The target is an AlpA family phage regulatory protein from Cobetia.

Target sequence: MSDTAQALHSEHELRFITTNELIEKTSLSRSKLYKLRNEDPNFPKPIKLGREELRTCQIRWVESEIDQWMTQRMATRG

Starting antibody Fv, with heavy (HC) and light (LC) chains each numbered sequentially: VH: EVQLVESGGGLVQPGGSLRLSCAASGFTFSSFWMSWVRQAPGKGLEWVANITASTGTTYYLDSLKGRFTISRDNAKNSLYLQMNSLRAEDTAVYYCARELDDENIKDAPWGQGTLVTVSS VL: DIQMTQSPSSLSASVGDRVTITCRASQGIDDNLAWYQQKPGKAPKLLLYAAEVLQSGVPSRFSGSGSGTDFTLTISSLQPEDFATYYCQQHFDYPYTFGQGTKVEIK

The two are predicted to dock like this:
């Protein structure tokens, strides 16, 4: 990738987003995102911030992975 | 100190309208989802509506859709509830609340409420 | 709509008693459940979120458990300031429904 949109994308800040930000970004409800997380093998997995075994372990989503997933959904429409 | 202060409640006749306001302070208002919850006298809590932080997307209890409109003005740190075609069953204390976001481990504060009485 | 059913609707207890309140969802909500305490004439106060995580400043005698459809709030040793009405609320799907409440009264 040269000086195109992909180069700009790779130089963008790495951004973690919360589940509320993901709901707002995708316009999908919490229940729909729960189903996607469990049923769609292509849906991004969340990042755990801390000890994974702890119930209080915070999660985040990588925004570029969500963007890529949304782009793939656009390509399969029709 | 996080504060939410509701105003605009009062006595109104059936079919009338009221606009509730909620003044927020002590936090970055524009970053949080906000909601209205009501409680009829002697009754339990009933979720009314919420509004998202960035896009201002709104959701309503189905029975209130079309009569009630939630809105926000981030420049004024204010949340609003426009209530039209009011009925006796809308009589309640209306609370403004900062919506729970369990991934940020922050409090979910509520205002003290404002009373709306719909009566002839 | 997801219905939230609390049990019991009311109870009487003495200071020092262990109190248990249950909340049942009509469908699975994972851990998207909060517990609130409301004293007469006051706004509700968040006690727990994510079913079992204590909100900051809430005494450790409060605890929560459950996932899916069945949830429990426990007060291990009831104190005078705990006489209040308790509500559960789900945040899994719209509308974000509350349980009908459980009033805890002094015996």

All structures and binding outcomes here come from evaluating computer models, not from measurement.

What happens when HC Ser54 to Arg is made in CDR-H2?

Prediction: The modelled interaction gets stronger, making this the best design so far. The starting antibody has no reliable placement, whereas this one settles with the Arg54 backbone hydrogen bonding to target Glu24. A positive charge may suit that acidic neighbourhood, though no salt bridge appears.

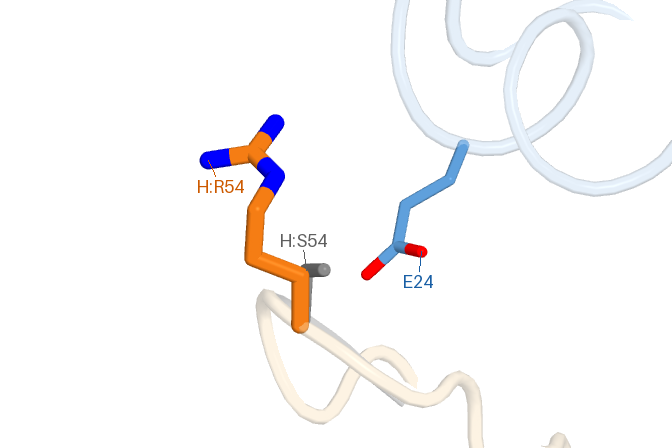
HC Ser54 to Arg beside target Glu24, with the old side chain gray, the new one orange and target residues blue. These views use one predicted model apiece and draw its polar contacts as dashes; the discussion ignores those that don't recur across predictions.

How do LC Phe92 to Tyr and LC Asp93 to Tyr fare together in CDR-L3?

Prediction: The modelled interaction gets much weaker, and both are dropped. Phe92 lay against target Arg30, Ser31 and Tyr34, while Asp93 hydrogen bonded to Ser31. The variant has no dependable binding position. Added bulk or lost charge could be responsible.

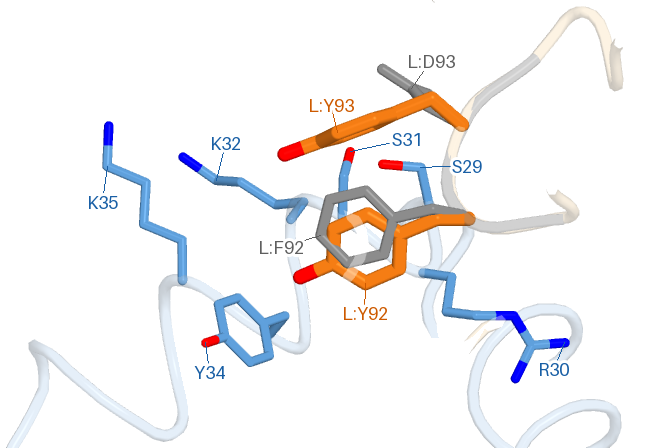
LC Phe92 to Tyr and Asp93 to Tyr, overlaid on the earlier pose near target Arg30, Ser31 and Tyr34.

What about LC Asp93 to Thr alone?

Prediction: This weakens the modelled interaction, so Asp93 stays. Again the antibody fails to settle. Threonine can hydrogen bond, but it is neutral and branched, apparently a poor replacement for the carboxylate facing target Ser31.

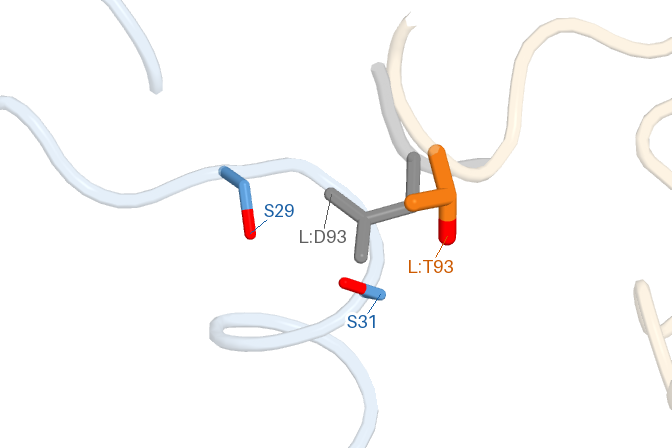
LC Asp93 to Thr near target Ser29 and Ser31.

What comes of pairing LC His91 to Tyr with LC Phe92 to Leu?

Prediction: The modelled interaction strengthens, and both join the best design so far. Tyr91 rests against target Arg30, where histidine made a backbone hydrogen bond. Leu92 still covers target Arg30, Ser31 and Tyr34, without phenylalanine's backbone bond to Ser31.

Elsewhere, HC Ala53 and Arg54 gain hydrogen bonds to target Glu24 and LC Asn32 meets target Tyr34, while LC Glu52 loses its salt bridge to target Arg55. Aromatic rings pair well with arginine, but neither substitution can be credited alone.

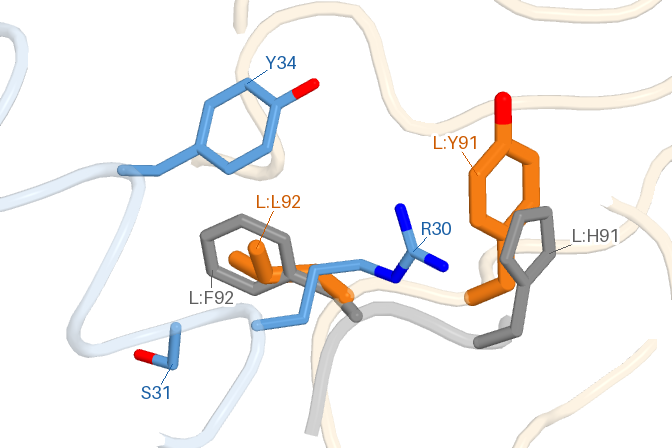
LC His91 to Tyr and Phe92 to Leu with target Arg30, Ser31 and Tyr34.

How does the design respond to HC Thr55 to Phe plus HC Asn104 to Arg?

Prediction: The modelled interaction gets weaker, and neither is kept. Phe55 leans on target Glu24 but lacks threonine's side-chain hydrogen bond to it. Arg104 trades contacts with target Thr56 and Gln58 for a salt bridge to Glu21. The antibody shifts, breaking hydrogen bonds from HC Leu100 and Asp101 to target Asn20 and Thr18. These losses may outweigh the gains.

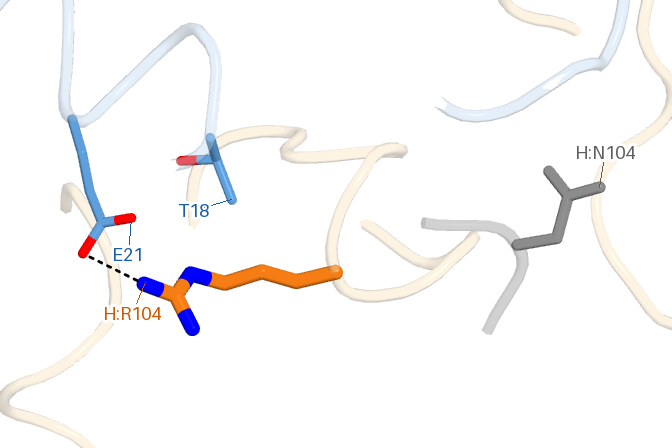
HC Asn104 to Arg near target Thr18 and Glu21, with the old binder overlaid on the new pose.

Does HC Glu103 to Asp matter in CDR-H3?

Prediction: The modelled interaction becomes far weaker, so Glu103 remains. Shortening the side chain leaves no reliable pose, although glutamate only grazed target Gln58 and Arg60. Those contacts do not explain so large an effect.

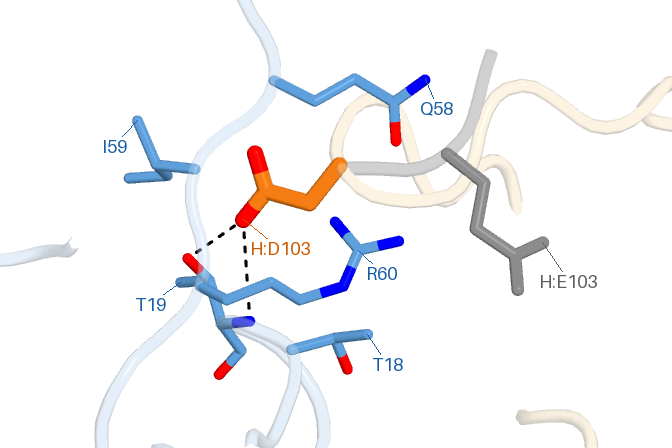
HC Glu103 to Asp near target Thr18, Gln58 and Arg60.

What do LC Asp30 to Tyr and LC Asp93 to Glu do together?

Prediction: A stronger modelled interaction makes this the best design so far. In CDR-L1, Tyr30 keeps aspartate's contact with target Tyr34 and extends to Asn38. Asp93 had come to only brush target Ser31, whereas Glu93 sits against it and hydrogen bonds. Extra reach plausibly helps at both sites, though their contributions cannot be separated.

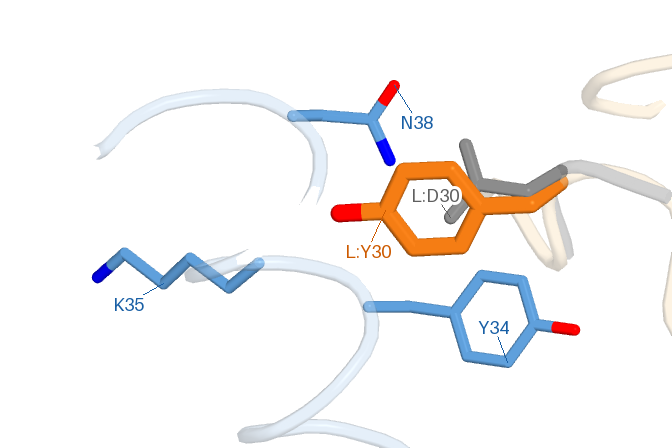
LC Asp30 to Tyr beside target Tyr34, Lys35 and Asn38.

What follows from HC Leu100 to Thr with HC Ile105 to Glu?

Prediction: The modelled interaction is about the same, and the pair is set aside. Thr100 loses leucine's backbone hydrogen bond to target Asn20, and HC Asp102 loses contact with target Ile59, at little apparent cost. Neither residue at HC position 105 touches the target consistently.

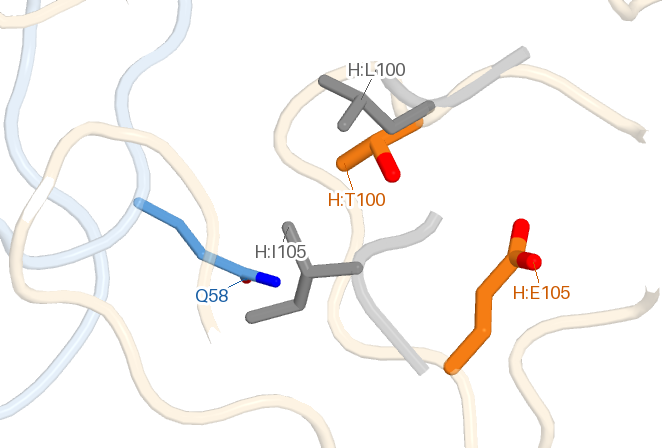
HC Leu100 to Thr and Ile105 to Glu, with target Gln58.

And if HC Ile105 to Glu accompanies LC Leu54 to His in CDR-L2?

Prediction: Little changes in the modelled interaction, and neither is adopted. Both positions lack lasting target contact before and after, which probably explains the indifference.

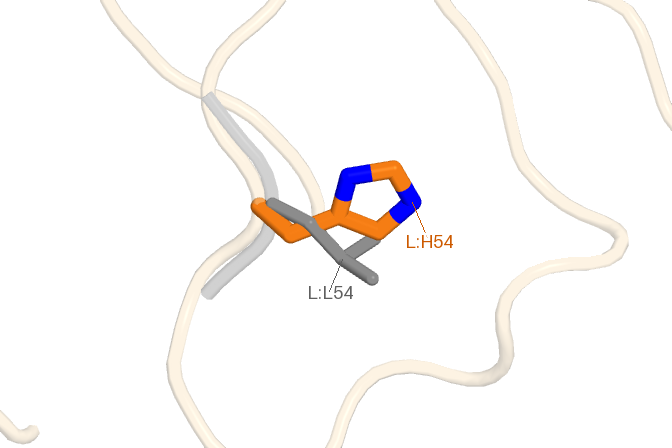
LC Leu54 to His, with no target residue close enough to draw.

What does LC Leu54 to His do by itself?

Prediction: The modelled interaction holds level, so Leu54 stays. This time histidine lies against target Arg55 and forms a backbone-to-backbone hydrogen bond with it. That contact was absent in the previous round and may be marginal.

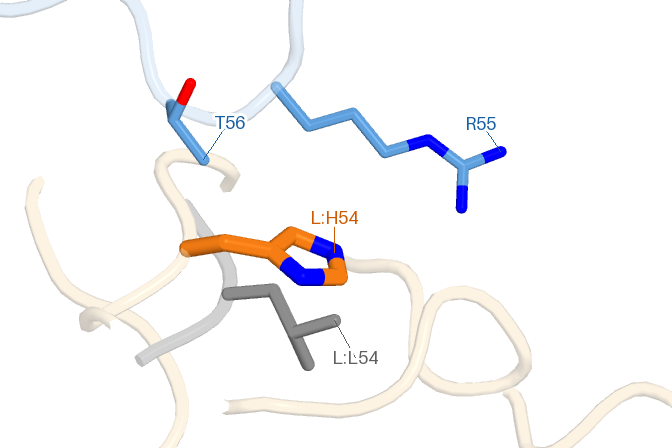
LC Leu54 to His near target Arg55 and Thr56.

How does HC Leu100 to Glu compare?

Prediction: The modelled interaction stays roughly as it was, and Leu100 is retained. Like threonine, glutamate gives up the backbone bond and only skims target Asn20, suggesting that this bond is dispensable.

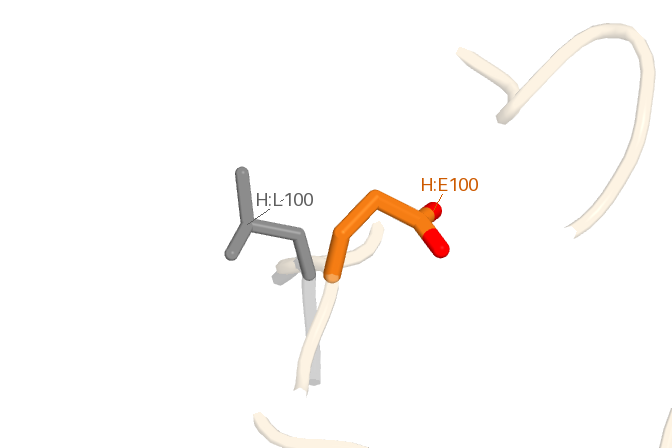
HC Leu100 to Glu, with no target residue within drawing distance.

What is the effect of HC Ile105 to Trp with LC Glu93 to Arg?

Prediction: The modelled interaction weakens sharply, and both are discarded. No dependable pose remains. Arg93 reverses the charge of the residue bonded to target Ser31, on a helix rich in basic residues, so repulsion is plausible. Tryptophan could also crowd the interface where isoleucine made no steady contact.

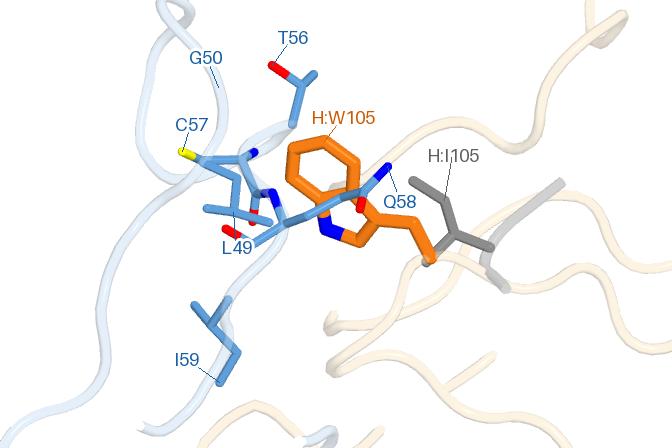
HC Ile105 to Trp, overlaid on the earlier pose near target Thr56, Gln58 and Ile59.

Where do HC Arg54 to Pro and HC Asp101 to Phe lead?

Prediction: The modelled interaction gets much weaker, so neither carries forward. The antibody loses its defined position. Proline has no backbone NH, which could cost the bond Arg54 made to target Glu24. Phenylalanine cannot reproduce Asp101's hydrogen bonds to target Thr18 and the Asn20 backbone. Either could account for the result.

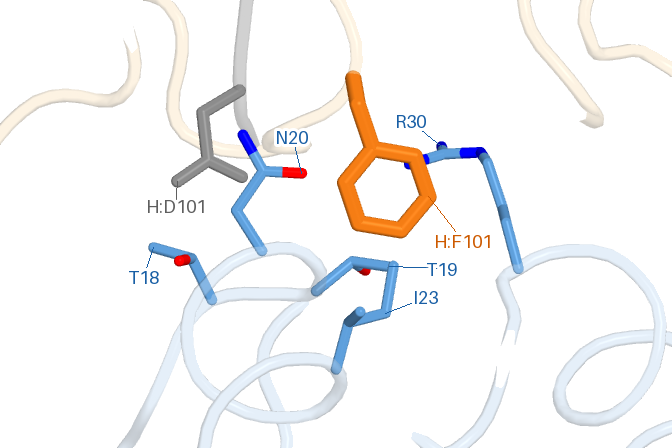
HC Asp101 to Phe, overlaid on the earlier pose near target Thr18, Thr19 and Asn20.

What happens with HC Leu100 to Lys and LC Asn32 to Asp?

Prediction: The result is a far weaker modelled interaction, and the pair is rejected. Lys100 loses the backbone bond to target Asn20, as threonine and glutamate did. Asp32 turns asparagine's hydrogen bond with target Arg30 into a salt bridge and adds a hydrogen bond to Tyr34. LC Asp31 gains a salt bridge to target Arg55, while LC Tyr30 leaves target Asn38. These contacts do not readily explain the drop.

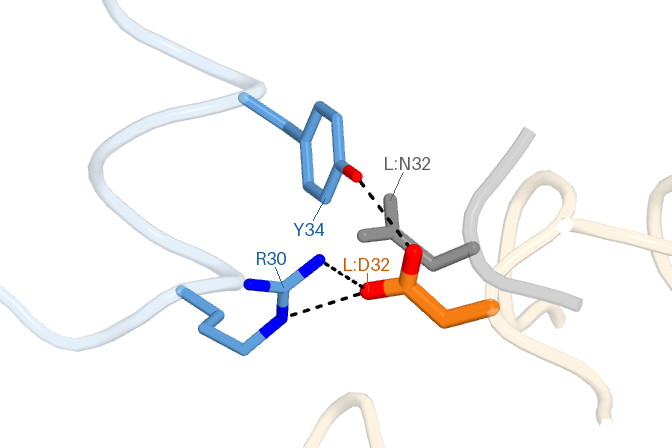
LC Asn32 to Asp with target Arg30 and Tyr34.

How do LC Tyr91 to Asn and LC Leu92 to Phe perform?

Prediction: The modelled interaction gets weaker, leaving the best design so far unchanged. Asn91 swaps the ring's contact with target Arg30 for a backbone hydrogen bond. Phe92 regains its backbone bond to target Ser31 but no longer covers Arg30, and LC Glu93 loses its bond to Ser31. Reduced packing around Arg30 is a plausible cause.

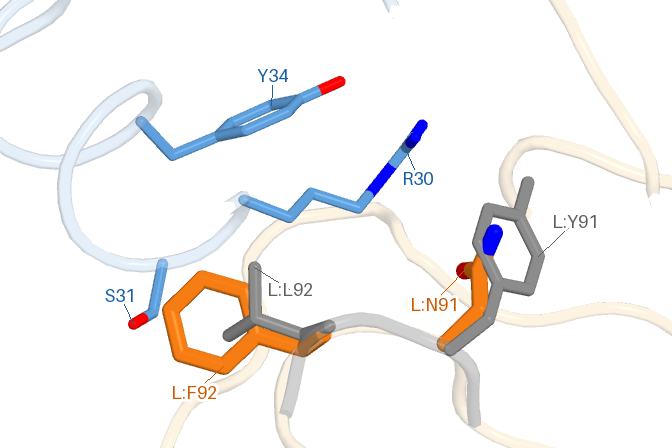
LC Tyr91 to Asn and Leu92 to Phe beside target Arg30, Ser31 and Tyr34.

The best design overall carries HC Arg54 and LC Tyr30, Tyr91, Leu92 and Glu93. Its modelled interaction is far stronger than the starting antibody's, with moderate confidence in the interface.

Final sequence: VH: EVQLVESGGGLVQPGGSLRLSCAASGFTFSSFWMSWVRQAPGKGLEWVANITARTGTTYYLDSLKGRFTISRDNAKNSLYLQMNSLRAEDTAVYYCARELDDENIKDAPWGQGTLVTVSS VL: DIQMTQSPSSLSASVGDRVTITCRASQGIYDNLAWYQQKPGKAPKLLLYAAEVLQSGVPSRFSGSGSGTDFTLTISSLQPEDFATYYCQQYLEYPYTFGQGTKVEIK

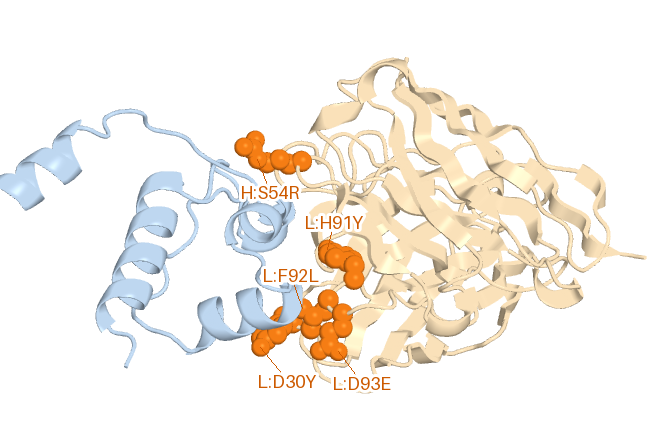
The final complex, with the target pale blue, the binder pale orange and side chains that differ from the start as orange spheres.

The predictions favor a largely polar heavy-chain grip on this target. HC Trp33 covers target Asn20, Ile23 and Glu24, while the hydroxyls of HC Thr52 and Thr55 and the CDR-H2 backbone, including Arg54, bond to Glu24. The carboxylates of HC Asp101 and Asp102 engage target Thr18 to Asn20, and HC position 103 prefers glutamate to aspartate.

On the light chain, they favor aromatic and hydrophobic cover for target Arg30, Tyr34 and Asn38 from Tyr91, Leu92 and Tyr30, with neutral Asn32 alongside and an acid at position 93 facing target Ser31. HC position 100 tolerates threonine or glutamate, HC 105 glutamate and LC 54 histidine, all without predicted gain.

The models argue against removing the acid at LC 93 or shortening HC Glu103 and, less certainly because the substitutions were paired, against proline at HC 54 or bulky rings at HC 55, 101 and 105. A new salt bridge is not enough to predict stronger binding.